Shaping a minibinder against Devosia MutT

A tryptophan, with its broad aromatic ring, marks the site considered here on the DNA mismatch repair protein MutT from Devosia sp. Root436. The binder is a helical miniprotein of 87 residues. All structures and binding outcomes below come from a predictive model, and none is an experimental measurement.

Target sequence: MQKRPSSRLLVLNGEQHVLLFKFEHKRGPLAGQAFWATPGGGVDEGESFEDAARRELYEEVGMRVSEIGMQVAQRTAIFAMPTGEMVEADERYFLVRAETGAAVSHEYWTELEREVMAAHRWWSPAEIQSANEQIWPEDVSKMLIDAGAWPSIS

Starting binder: MSLEEELERLIEQVVQGEPNMDPRDFEPVMDELEEKVEQLLREALGGGGGSSEESLSEEVLELIKRLAREFFRELFRRLREARRRRR

Initially, binder Asp22 and Pro23 rest against that tryptophan, Trp136. The binder's second helix runs between two target loops, one carrying Arg27 and Pro29, the other Pro82. Every step mutates the incumbent, the best binder so far, which stays in place unless a variant outranks it.

Step 1. Asp22Gln/Val29Ile ranks far lower, and no reliable complex emerges. In the incumbent, Asp22 forms a salt bridge with target Arg8, while Val29 sits against target Met81 and Pro82. Glutamine removes the charge and isoleucine adds bulk; either could be responsible.

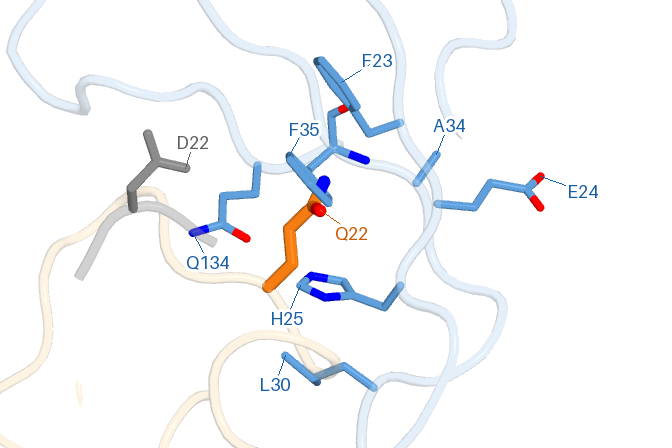
Asp22Gln, overlaid on the earlier pose, near target His25, Phe35 and Gln134, with the old side chain gray, the new one orange and target residues blue. Each close-up shows one of several predicted models, with close polar atoms joined by dashes; a bond that most other predictions lack is treated as absent in the text.

Step 2. With Lys36Met/Arg83Glu, predicted binding is much weaker. Binder Lys36 lies against target Pro82 and Arg83 against target Leu30. One charge is erased and another reversed, but the variant's placement is too uncertain to show which matters.

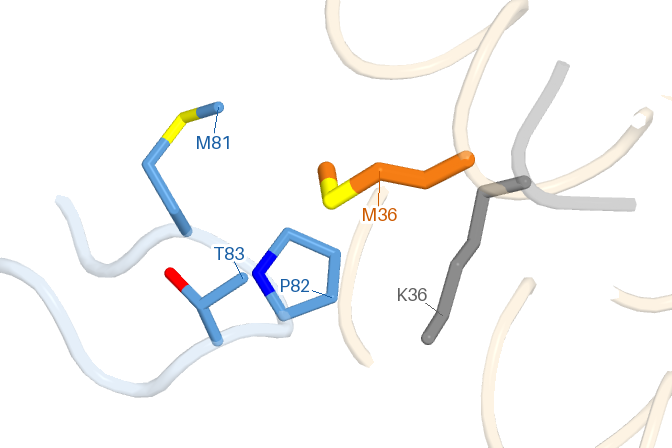
Lys36Met beside target Met81, Pro82 and Thr83.

Step 3. Asn20Gln/Arg87Gln ranks higher and becomes the incumbent. Asn20 only grazes the target, whereas the longer Gln20 settles against target Ala77. Position 87 remains peripheral. Elsewhere, binder Glu27 gains a hydrogen bond to target His25, although Glu34 loses its salt bridge to target Arg27. Extra reach at position 20 may help, but neither mutation is tested alone.

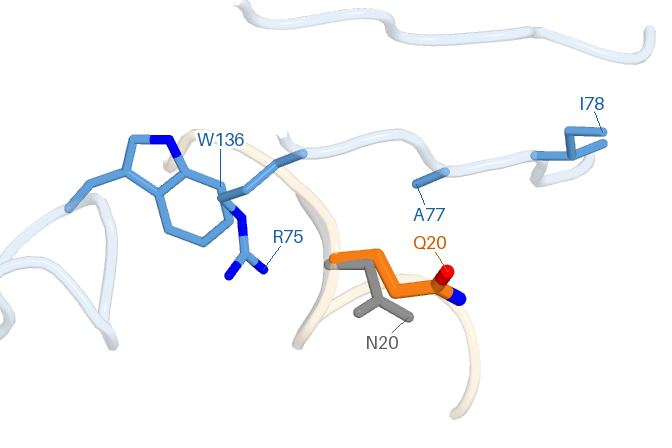
Asn20Gln near target Arg75, Ala77 and Trp136.

Step 4. Pro23Phe/Arg69Thr is predicted to diminish binding sharply, leaving no dependable pose. Binder Pro23 nestles among target Phe35, Gln134 and Trp136, and Arg69 reaches target Gly28 and Pro29. Phenylalanine may be too large for the proline's niche, or threonine too short to replace arginine.

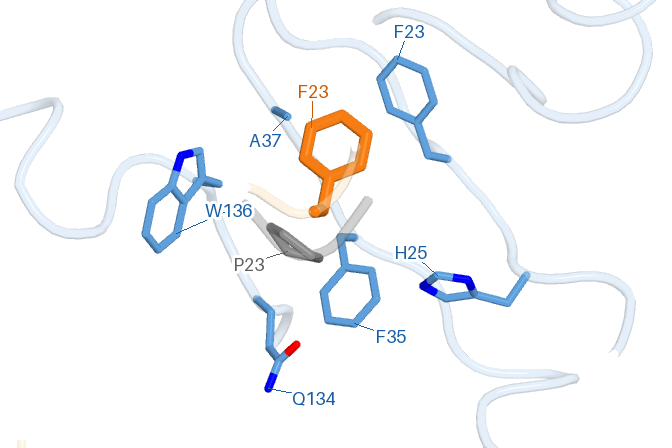
Pro23Phe among target Phe23, Phe35, Gln134 and Trp136.

Step 5. Glu18Gln/Arg84Pro ranks far lower. Glu18 merely brushes target Gln134 and Arg84 leans on target Asn132, while neither replacement holds a lasting contact. The binder shifts, and its Glu27 loses the bonds to target His25 and Arg27. Proline may distort the third helix, though its effect is not isolated.

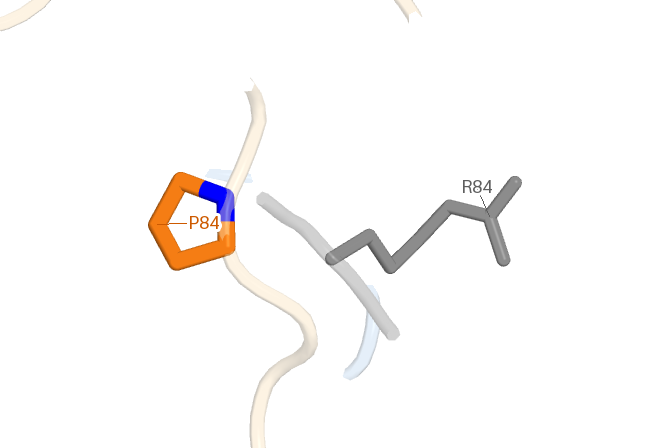
Arg84Pro, with the old binder overlaid on the new pose and no target residue near enough to draw.

Step 6. For Arg80Thr/Arg83Tyr, predicted binding is much weaker. Binder Arg80 hydrogen-bonds to target Gln134, and Arg83 now pairs with target Glu138. Removing both long, positive side chains plausibly breaks these links, and the model cannot place the variant with confidence.

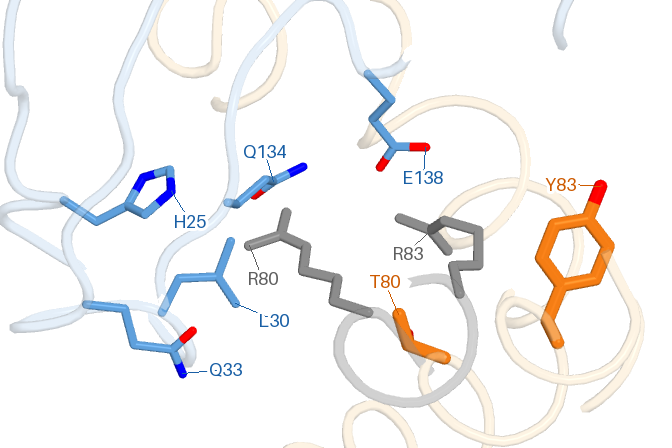
Arg80Thr/Arg83Tyr, overlaid on the earlier pose, near target Leu30, Gln134 and Glu138.

Step 7. Asp31Tyr/Arg84Thr ranks lower. Binder Asp31 forms a salt bridge with target Arg27, but the neutral Tyr31 lies against target Pro29 instead. Thr84 gives up the contact with target Asn132. Binder Glu27 also loses its bridge to Arg27, so poorer charge pairing is one likely cost.

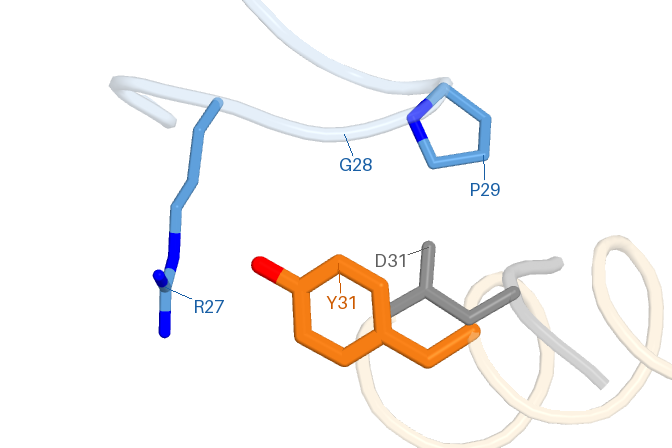
Asp31Tyr beside target Arg27, Gly28 and Pro29.

Step 8. Asp31Glu is predicted to boost binding and is carried forward. Glutamate keeps the packing and salt bridge with target Arg27 while adding one carbon of reach. Binder Glu27 trades its own bridge to that arginine for a hydrogen bond to its backbone, and binder Asp25 pairs with target Arg4. The longer acid apparently lets the helix settle more favorably.

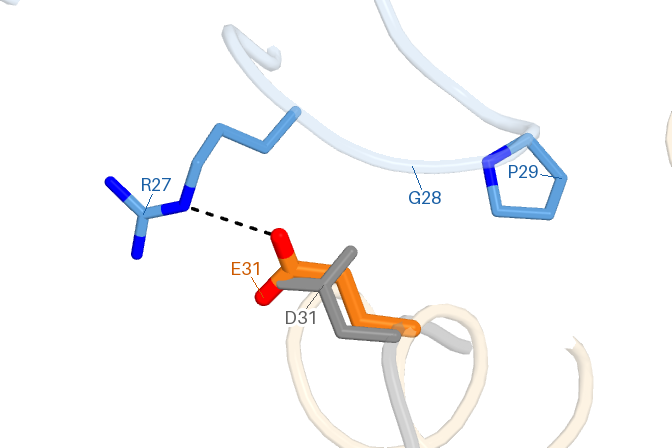
Asp31Glu beside target Arg27, Gly28 and Pro29.

Step 9. Gln20Gly ranks far lower. Glycine has no side chain to rest on target Ala77, and the link between binder Asp25 and target Arg4 disappears too. Glycine may also loosen the end of the first helix, a cost that new backbone hydrogen bonds nearby evidently do not offset.

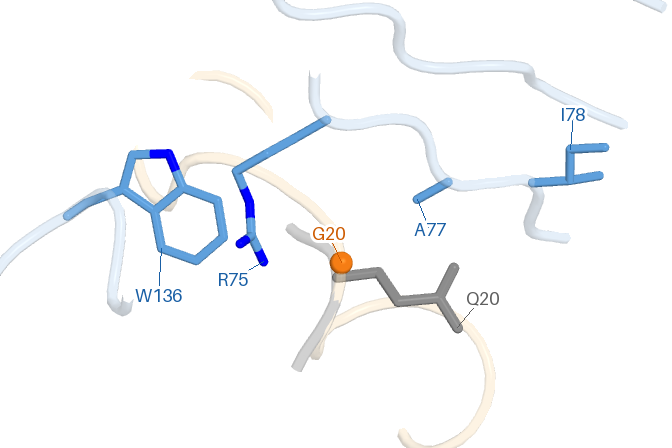
Gln20Gly near target Arg75, Ala77 and Trp136.

Step 10. Glu27Gln makes predicted binding much weaker. Binder Glu27 hydrogen-bonds to target His25 and to the backbone of target Lys26 and Arg27; glutamine keeps only the histidine bond. The two side chains are almost the same size, which suggests that this positively charged loop needs the carboxylate, with its charge and paired acceptor oxygens.

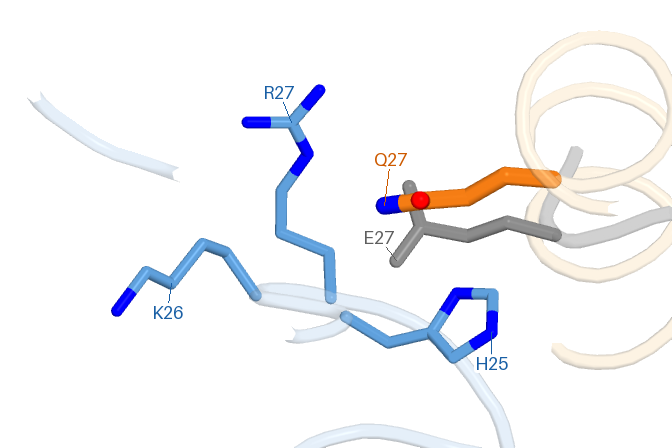
Glu27Gln beside target His25, Lys26 and Arg27.

Step 11. Pro19Val/Glu32Gln ranks far lower. Position 19 scarcely meets the target in either form. Gln32 stays on target Pro82 but loses the glutamate's contact with Met81 and hydrogen bond to Thr83. These losses may matter, as may the removal of proline's backbone restraint.

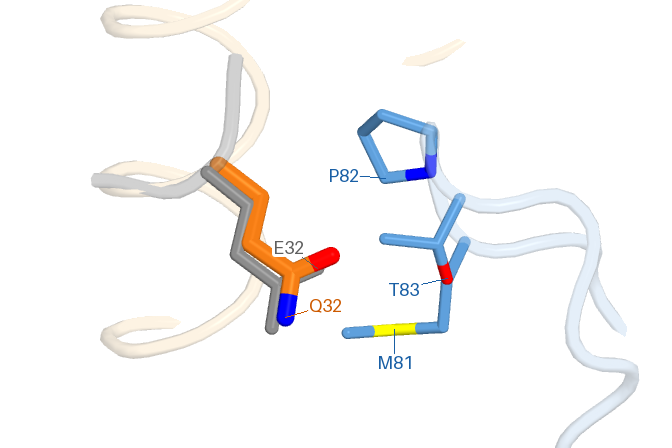
Glu32Gln beside target Met81, Pro82 and Thr83.

Step 12. Phe26Trp/Met30Val is predicted to diminish binding greatly. Binder Phe26 and Met30 together cover target Pro29 and Leu30, and the variant finds no convincing pose. A larger ring may crowd this loop, while the short, branched valine may fail to reach it.

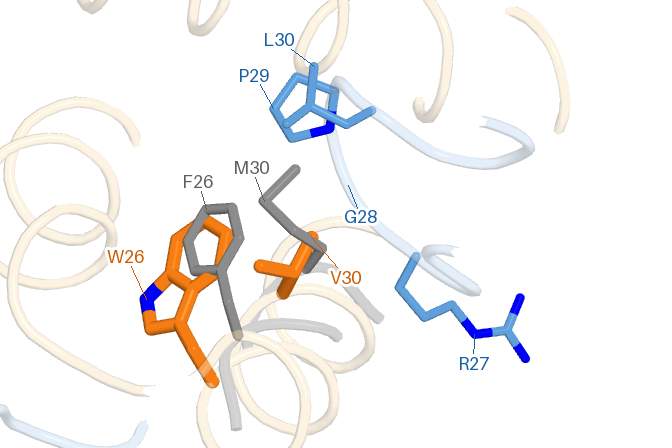
Phe26Trp/Met30Val beside target Arg27, Gly28, Pro29 and Leu30.

Step 13. Gln13Ile/Pro28Asp ranks higher and takes over as incumbent. Ile13 gives up glutamine's hydrogen bonds to the target backbone but keeps a nonpolar contact with target Ala80. Whereas Pro28 hardly engages the target, Asp28 forms a salt bridge with target Arg4. Binder Asp25 and Val29 also come to rest on target Phe79, although Gln20 leaves target Ala77. Either mutation, or both, could supply the gain.

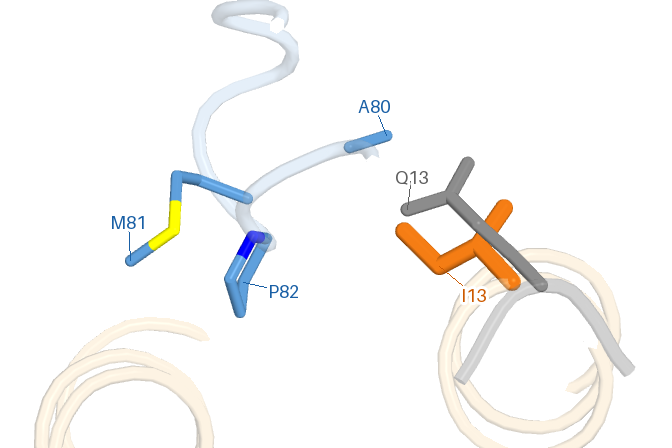
Gln13Ile beside target Ala80, Met81 and Pro82.

Step 14. Glu58Pro leaves the ranking essentially unchanged and is not kept. Neither residue makes a persistent contact with the target. Packing around target Pro29 and Leu30 reshuffles with no evident net effect.

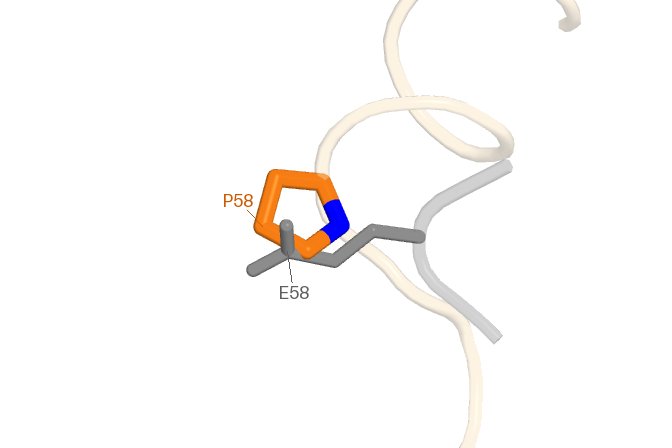
Glu58Pro, with no target residue near enough to draw.

Step 15. With Pro23Arg/Arg24Asp, predicted binding is much weaker and no trustworthy pose remains. Both original residues lie against target Phe35, and Pro23 also meets target Trp136. Aspartate might be expected to relieve the repulsion between binder Arg24 and target Arg8, but any such benefit is probably outweighed by disrupted packing on the aromatic rings.

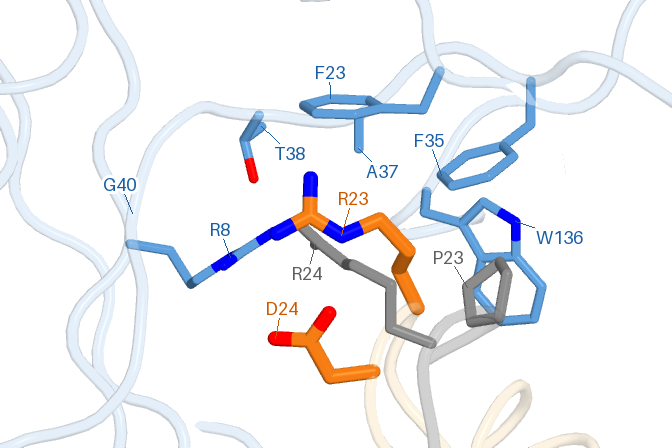
Pro23Arg/Arg24Asp near target Arg8, Phe23, Phe35 and Trp136.

Step 16. Pro19Val/Glu27Pro ranks far lower. Position 19 stays marginal, while Pro27 touches target His25 but makes none of the glutamate's hydrogen bonds. The binder moves, and its Asp28 parts from target Arg4. This agrees with step 10, although Pro19Val, present in step 11 as well, may contribute.

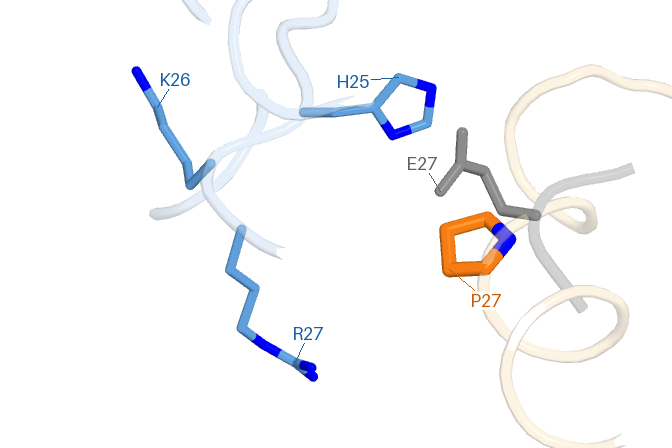
Glu27Pro beside target His25, Lys26 and Arg27.

Step 17. Glu34Asp is predicted to diminish binding. In this incumbent, binder Glu34 again forms a salt bridge with target Arg27, whereas Asp34 only skims target Pro29. The charge is unchanged, so the likely explanation is insufficient reach, echoing position 31.

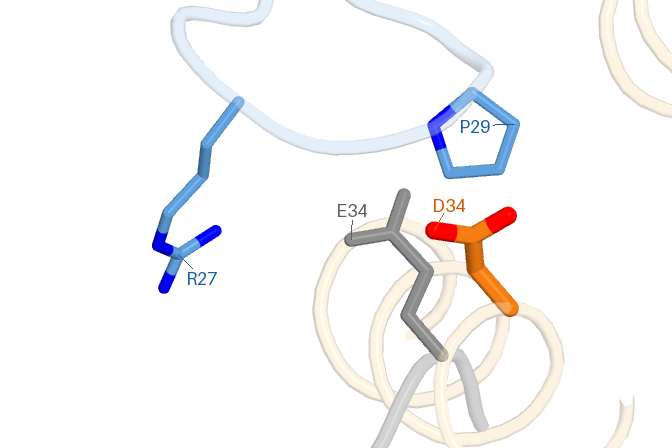
Glu34Asp near target Arg27 and Pro29.

Step 18. Glu32Gln/Glu34Asp ranks lower. Asp34 lies on target Pro29 and again misses Arg27. Gln32 retains the contacts with target Met81 and Pro82 and adds a hydrogen bond to Thr83. Since Glu34Asp already ranks lower alone, it may account for the decline, and the glutamine does not rescue it.

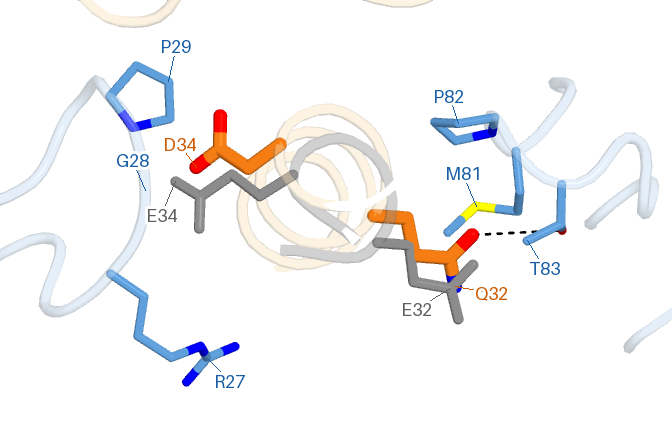
Glu32Gln/Glu34Asp near target Arg27, Pro29, Met81, Pro82 and Thr83.

The best design is the incumbent from step 13, carrying Gln13Ile/Asn20Gln/Pro28Asp/Asp31Glu/Arg87Gln. It ranks far higher than the starting binder, and its interface is predicted with confidence.

Final binder: MSLEEELERLIEIVVQGEPQMDPRDFEDVMEELEEKVEQLLREALGGGGGSSEESLSEEVLELIKRLAREFFRELFRRLREARRRRQ

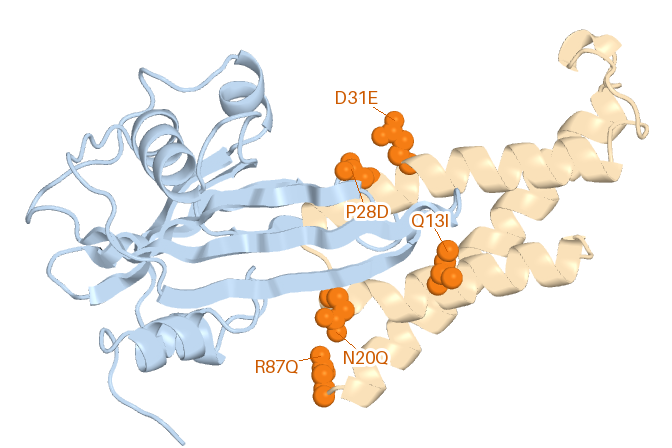
The final complex, with the target pale blue, the binder pale orange and the mutated side chains as orange spheres.

Against this target, the predictions favor a binder that presents acids to the positive side chains and nonpolar surfaces to the rings. The best evidence comes from single mutations: glutamate at binder position 27 for the target loop from His25 to Arg27, glutamate over aspartate at 31 and 34 beside target Arg27, and glutamine over glycine at 20. In the final model, binder Asp22 also pairs with target Arg8, and Asp25 and Asp28 with target Arg4.

The favored packing, less directly tested, places binder Pro23 against target Phe35 and Trp136, and binder Phe26, Met30, Phe76 and Leu79 along target Arg27 to Pro29. Binder Leu10, Ile13, Met21, Val29 and Leu33 cover target Phe79 to Pro82. The predictions argue against neutralizing Glu27 or shortening the acids near target Arg27. More tentatively, since these changes come only in pairs, they discourage bulky replacements for Pro23, reshaping Phe26 and Met30, and removing the arginines of the third helix.